Substitutions in a minibinder against an Acidaminococcus thioesterase-like protein

A binder for this site had to cover a β-strand surface where valine and isoleucine lie beside lysine, arginine and glutamate, burying nonpolar atoms while leaving charges with a partner or access to water. The target was the fluoroacetyl-CoA-specific thioesterase-like domain-containing protein from Acidaminococcus.

Target sequence: MKEFRIGAVGEATDTVLHTNTAAAMGSGSLDVYATPAMLALMEKAACSIVNPCLDEETTSVGIGVNLSHDAATAVGKTVTAKAVLVGVDGRKLTFKITVSDNYGTIGQGTHERFLVNKAKFLGKLAAKDQK

Starting minibinder, 94 residues: SNEKAENQIIAIVLIVEEYVEQKKYKTARKFLKALFGGDGKLAKKVLKRAIKLYKKKKYKKFRKYLNDQLVVAYKQNPNFSQDFDDMLEYLSNQ

Backbone model:
């Protein structure tokens, strides 16, 4: 497994479509880029840093998010999330993330991910079904 | 071409924000001093104003202020990218 570097930058991009608006996703009534779609994009940006460093037995899971969505983005515009790895504490990875559209910053947040063994994590989840 | 510099500046802004949030002010000042070509007085002045904005929860102004200062530093410090890489290696070894 490769070493995680503080300051590594990851990027992910969305196009705002009628399918990822607040109206479509049920997070509001307006035909503007949905906050849950922005959250998903933020996680994708963080994963773009993490995934190249993982071995086959390891993945990361999201364990926390704090965000603000400060500006609306219309259908047809591009949204870009840029994540920066700002902390490594054992298996916990901390990212700060900024999100922008064509006109400037629209949101930001902090995201935490935790490194897990895939088989062990899924096995613990499956064990819950045996209660 | 300018995307690399933009990414470096975004990374610095968000790293400094993390250190200010954790109240690791000495670390933040050392980081900025390196990027400002060793200008400790400028680093102290910039960080003091950034901390004031952060404590007032003016996060957009905090980021814009730091971004604007770092754009100037990028133009004035011919070693900016190397200083950035050196400081990241230093911080990763702490």
């Amino acid at each position: 497994m490769k070493e995680f570097r503080i300051g590594a930058v990851g990027e992910a991009t969305d196009t705002v479509l009628h399918t990822n608006t607040a109206a479509a996703m049920g997070s509001g009534s307006l035909d503007v880029y949905a906050t849950p779609a922005m959250l998903a994009l933020m996680e994708k940006a963080a994963c773009s840093i993490v995934n190249p460093c993982l071995d086959e037995e390891t993945t990361s899971v999201g364990i926390g998010v704090n965000l603000s969505h400060d500006a609306a983005t219309a259908v047809g515009k591009t949204v870009t999330a840029k994540a920066v790895l700002v902390g490594v504490d054992g298996r916990k990875l901390t990212f700060k993330i900024t999100v922008s559209d064509n006109y400037g910053t629209i949101g930001q947040g902090t995201h935490e991910r935790f490194l897990v063994n895939k088989a062990k994590f899924l096995g613990k989840l499956a064990a819950k079904d045996q209660k | 071409s300018n995307e690399k510099a933009e990414n470096q500046i975004i990374a610095i802004v968000l790293i400094v924000e993390e250190y200010v949030e954790q109240k690791k002010y000495k670390t933040a000042r050392k980081f900025l001093k390196a990027l400002f070509g060793g200008d400790g007085k400028l680093a102290k002045k910039v960080l003091k104003r950034a901390i004031k904005l952060y404590k007032k929860k003016k996060y957009k102004k905090f980021r814009k202020y730091l971004n604007d200062q770092l754009v100037v530093a990028y133009k004035q410090n011919p070693n900016f990218s190397q200083d950035f890489d050196d400081m990241l290696e230093y911080l990763s070894n702490q």

Binder helix 1 initially lay across target I6, K82, V84, V86 and K96, while helix 4 reached target Q108 and helix 5 touched target G7. All structures were computed, as was every judgment of stronger, weaker or unchanged binding; nothing was measured. Each trial altered the current lead, the best binder so far, and was compared with it.

Trial 1. K60H with R63L, both in helix 4, left predicted binding about the same, and neither was kept. K60 had no stable partner, whereas H60 hydrogen-bonded to target D70 and rested against T105. L63 gave up the arginine's hydrogen bond and most of its contact with target Q108. The effects may have cancelled, or both may have been small.

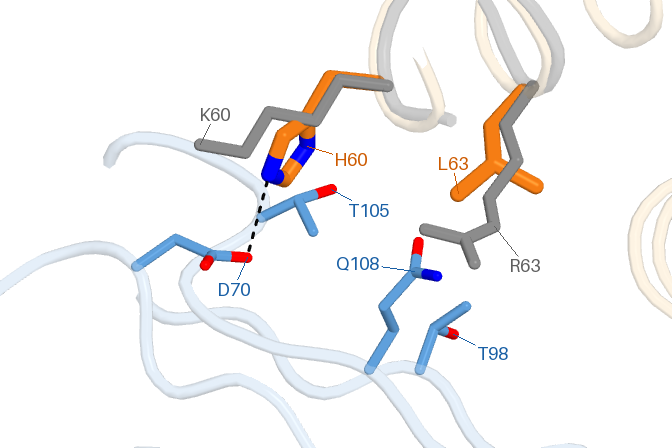
K60H and R63L near target D70, T98, T105 and Q108, with old side chains gray, new ones orange and target residues blue. Only one of the repeated predictions is pictured each time, with dashes for its possible hydrogen bonds; only those that persist from model to model count as bonds in the text.

Trial 2. L14P, in helix 1, gave a large predicted loss. Proline still met target V84 and K96, but binder N7 lost its hydrogen bond to target K82. Proline lacks the amide hydrogen that a helix needs, so it probably distorted the main binding helix.

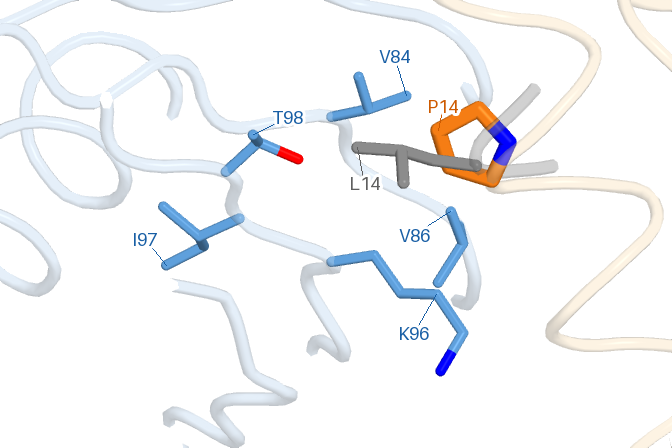
L14P beside target V84, V86, K96 and T98.

Trial 3. A11Y with E18L, both in helix 1, underperformed badly in silico. A11 had sat against target V84, and E18 had touched target V86 and formed a salt bridge with K96. The variant could not be placed reliably. Tyrosine may have been too large for the alanine's space, though it was not tested alone.

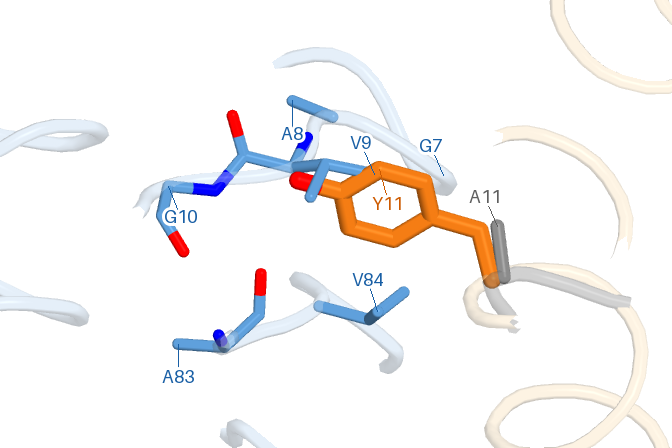
A11Y, with the variant laid onto the earlier pose, near target G7, V9 and V84.

Trial 4. I10V with K60E was predicted to weaken binding. In helix 1, the shorter valine lost the isoleucine's contact with target K82 and only grazed V84. Binder position 60 had no lasting contact before or after, so poorer packing is a plausible cause, although the charge reversal cannot be excluded.

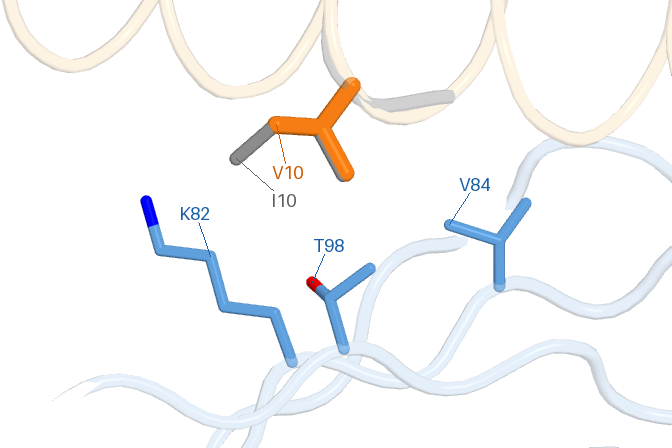
I10V beside target K82, V84 and T98.

Trial 5. I15Q in helix 1 with S92F in helix 5 brought a large predicted loss. I15 had packed against target I6, which S92 also brushed, and the variant had no dependable binding mode. A polar amide on a nonpolar contact, a bulky ring nearby, or both could have been responsible.

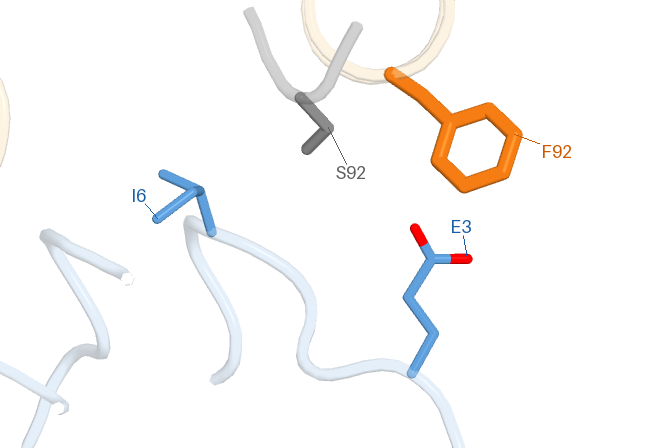
S92F, with the variant superimposed on the earlier pose, near target E3 and I6.

Trial 6. E18T gave a predicted gain and became the current lead. Threonine kept the contact with target V86 but gave up the glutamate's packing and salt bridge with K96, while binder A11 gained contact with target G7. A compact, uncharged side chain may have suited the valine better, especially as binder E21 already paired with that lysine.

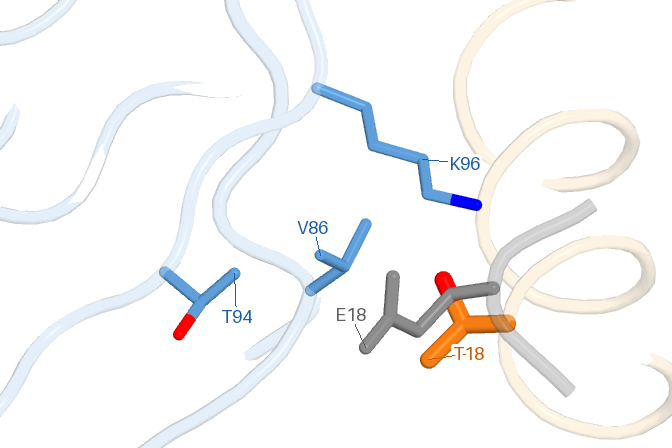
E18T beside target V86, T94 and K96.

Trial 7. L14W underperformed the current lead in silico. Tryptophan retained the contacts with target V84 and K96, reached I97 and Q108, and hydrogen-bonded to T98. These added contacts did not explain the loss; fitting the large ring may have carried a cost of its own.

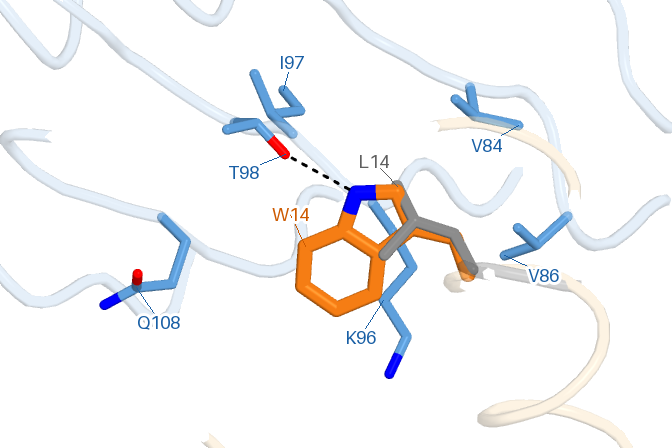
L14W among target V84, K96, I97, T98 and Q108.

Trial 8. L88T, in helix 5, was predicted to strengthen binding greatly and was carried forward. Leucine had only skimmed target I6 and G7, whereas threonine packed against I6 and hydrogen-bonded to R5. Hydrogen bonds involving backbone also appeared between binder D85 and target R5, and between binder S92 and target I6. The smaller, polar residue apparently let the helix settle against this strand.

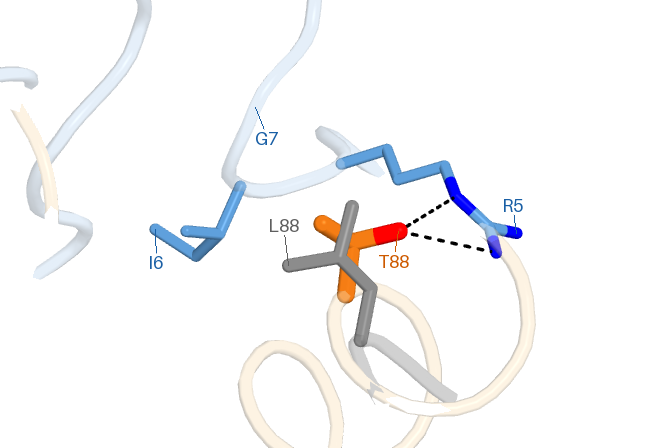
L88T beside target R5, I6 and G7.

Trial 9. L14S with E21D, both in helix 1, produced a predicted loss. Serine still touched target V84 and K96 but offered much less nonpolar surface. Aspartate, one methylene shorter than glutamate, lost the salt bridge to target K96. Either shortening could have accounted for the result.

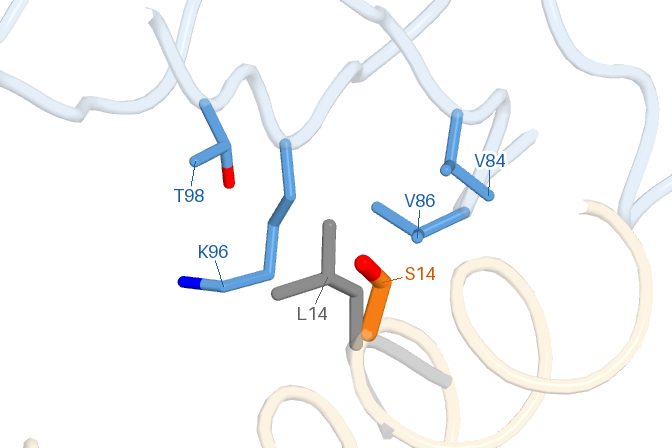
L14S near target V84, V86, K96 and T98.

Trial 10. N7F in helix 1 with T88Y was predicted to weaken binding sharply. N7 had touched target V9 and hydrogen-bonded to K82, and T88 had engaged target R5 and I6. No reliable arrangement emerged for the variant, perhaps because aromatic rings could not stand in for small hydrogen-bonding groups at one or both sites.

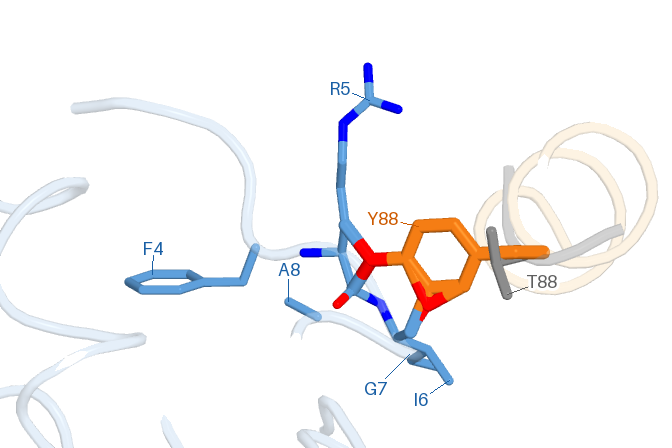
T88Y near target F4, R5, I6 and G7.

Trial 11. I10L with I15V outperformed the current lead in silico and replaced it. L10 packed against target K82 and V84, which isoleucine had only brushed in the preceding lead. V15 held on to target I6 and added V86. Together they seem to have improved the fit of helix 1, but their shares could not be separated.

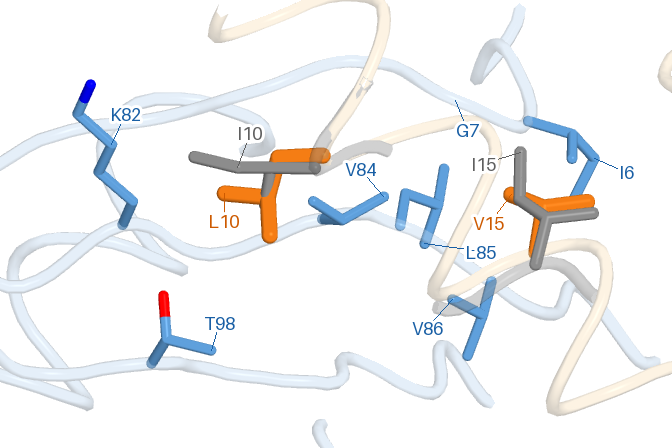
I15V and I10L facing target I6, K82, V84 and V86.

Trial 12. E89F, in helix 5, was neutral in silico and was not kept. Phenylalanine lay against target R5, which glutamate had scarcely reached, and binder T88 also gained packing there. Covering more of this flexible side chain apparently added little.

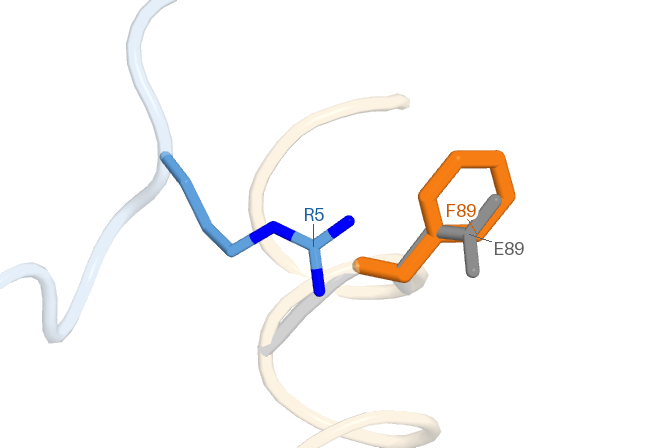
E89F beside target R5.

Trial 13. E17V, in helix 1, caused a large predicted loss. Valine touched target K96 but could not replace the glutamate's salt bridge, and the hydrogen bond that binder T18 made to K96 in the current lead also disappeared. The lysine's charge was probably left poorly compensated.

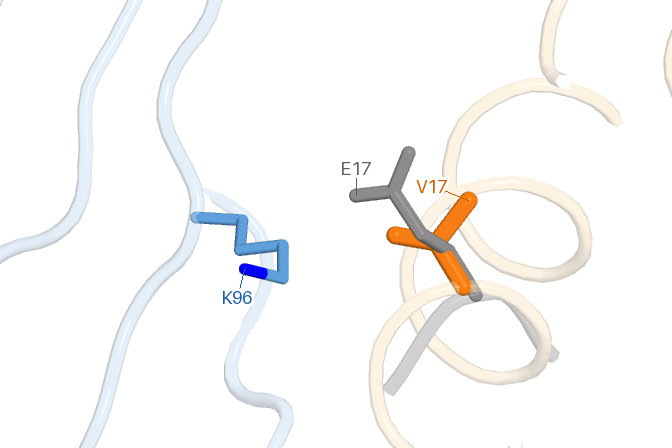
E17V beside target K96.

Trial 14. E89Q made no appreciable difference to predicted binding, and the current lead stood. Glutamine turned a marginal contact into packing against target R5 and hydrogen bonds with target E3 and R5. Such bonds may merely have replaced those made with water.

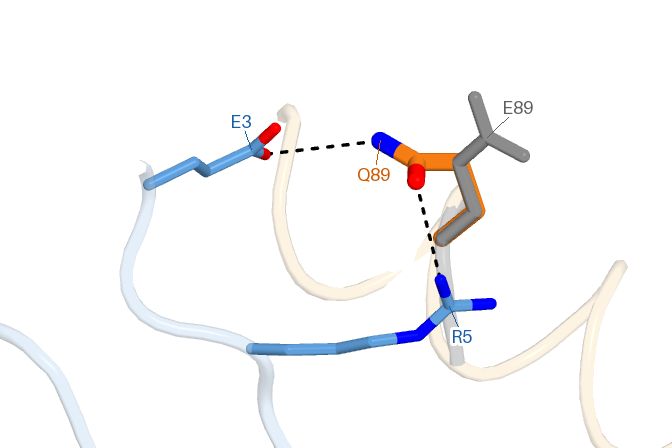
E89Q near target E3 and R5.

Trial 15. With L14K, the binder underperformed severely in silico. Leucine had covered target V84 and K96, and the lysine variant could not be positioned with confidence. A positive charge over a valine and next to another lysine would likely suffer both desolvation and repulsion.

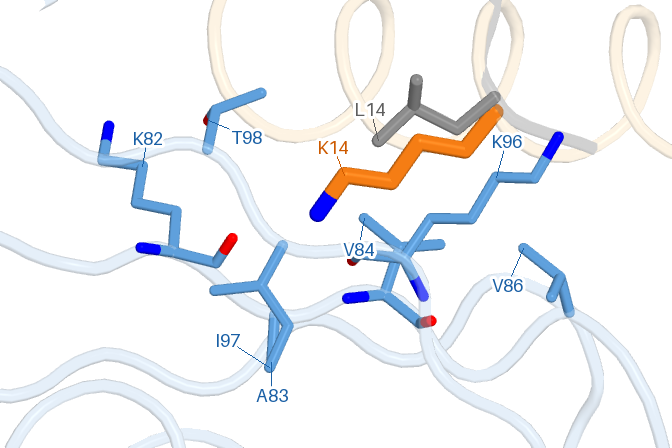
L14K, with the variant laid onto the earlier pose, among target K82, V84, V86 and K96.

Trial 16. T18S roughly preserved predicted binding but was not adopted. Serine stayed against target V86 and lost the hydrogen bond to K96. That bond therefore looked dispensable, which suggests that the salt bridge was the more important loss in trial 13.

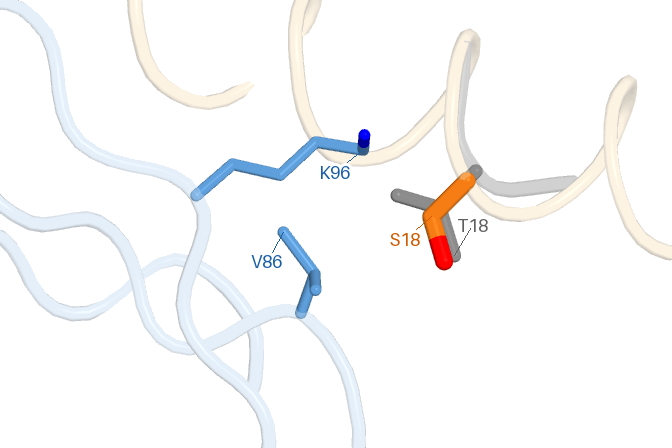
T18S beside target V86 and K96.

Trial 17. T88V was predicted to weaken binding. Valine touched target R5 but lost the threonine's hydrogen bond to it and the packing with I6, and the backbone hydrogen bond between binder D85 and target R5 went too. Because valine is nearly threonine's shape, this argued that the hydroxyl mattered as well as the size.

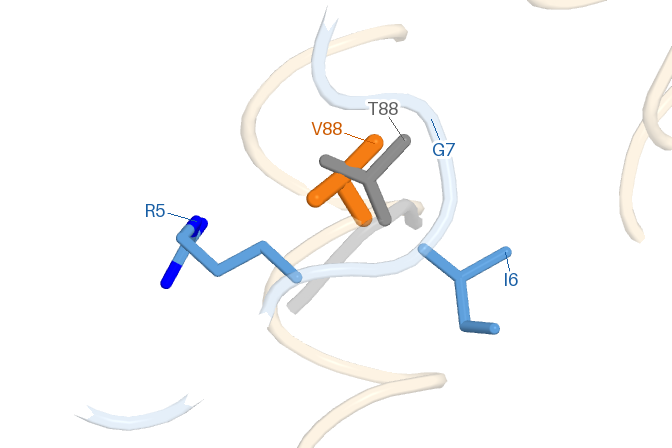
T88V near target R5, I6 and G7.

Trial 18. L14V with S92L resulted in a large predicted loss. V14 still met target V84 and K96, though valine is shorter than leucine and less suited to a helix. L92 traded the serine's hydrogen bond to the backbone of target I6 for contact with R5, and binder T88 lost its packing with target I6. Either helix, or both, may have been unsettled.

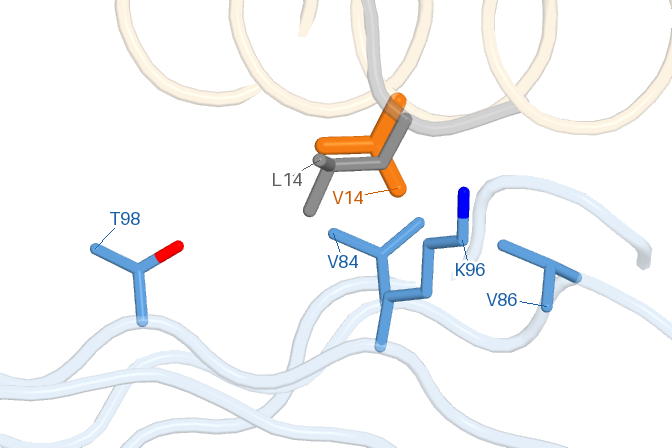
L14V near target V84, V86, K96 and T98.

The best design overall was the lead from trial 11. It carried I10L, I15V, E18T and L88T, showed a large predicted gain over the start, and had a confidently modelled interface.

Final sequence: SNEKAENQILAIVLVVETYVEQKKYKTARKFLKALFGGDGKLAKKVLKRAIKLYKKKKYKKFRKYLNDQLVVAYKQNPNFSQDFDDMTEYLSNQ

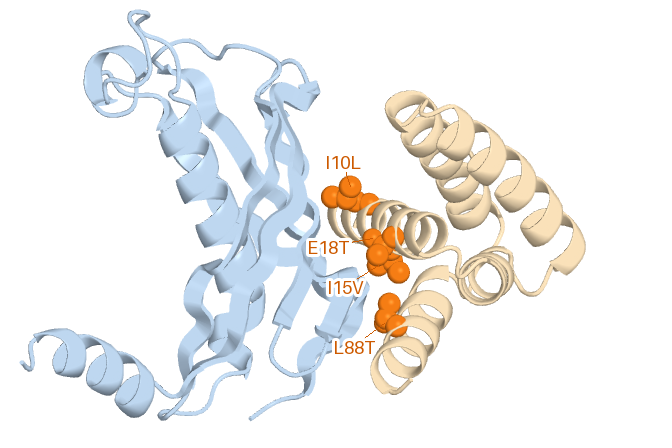
The final complex, with the target pale blue, the binder pale orange and side chains that differ from the start as orange spheres.

The predictions favored a helix 1 that covered target I6, V84 and V86 with small to medium aliphatic side chains, namely binder L10, A11, L14 and V15. Leucine was preferred at position 14, where proline, tryptophan and lysine each underperformed alone, and serine and valine did so in paired trials. Around this patch, the favored binder had glutamates at 17 and 21 to pair with target K96, the evidence being clearer for 17. It also had threonine or serine at 18 against target V86, and retained N7 opposite target K82.

On helix 5, the predictions favored small hydrogen-bonding side chains along target R5 and I6, above all binder T88, supported by D85 and S92. Binder position 89 tolerated change without benefit, as did 60 and 63 when changed together. The results argued against removing the charge at 17 or the hydroxyl at 88 and, less certainly because the substitutions came in pairs, against bulky residues at 7, 11, 88 and 92 or a polar one at 15.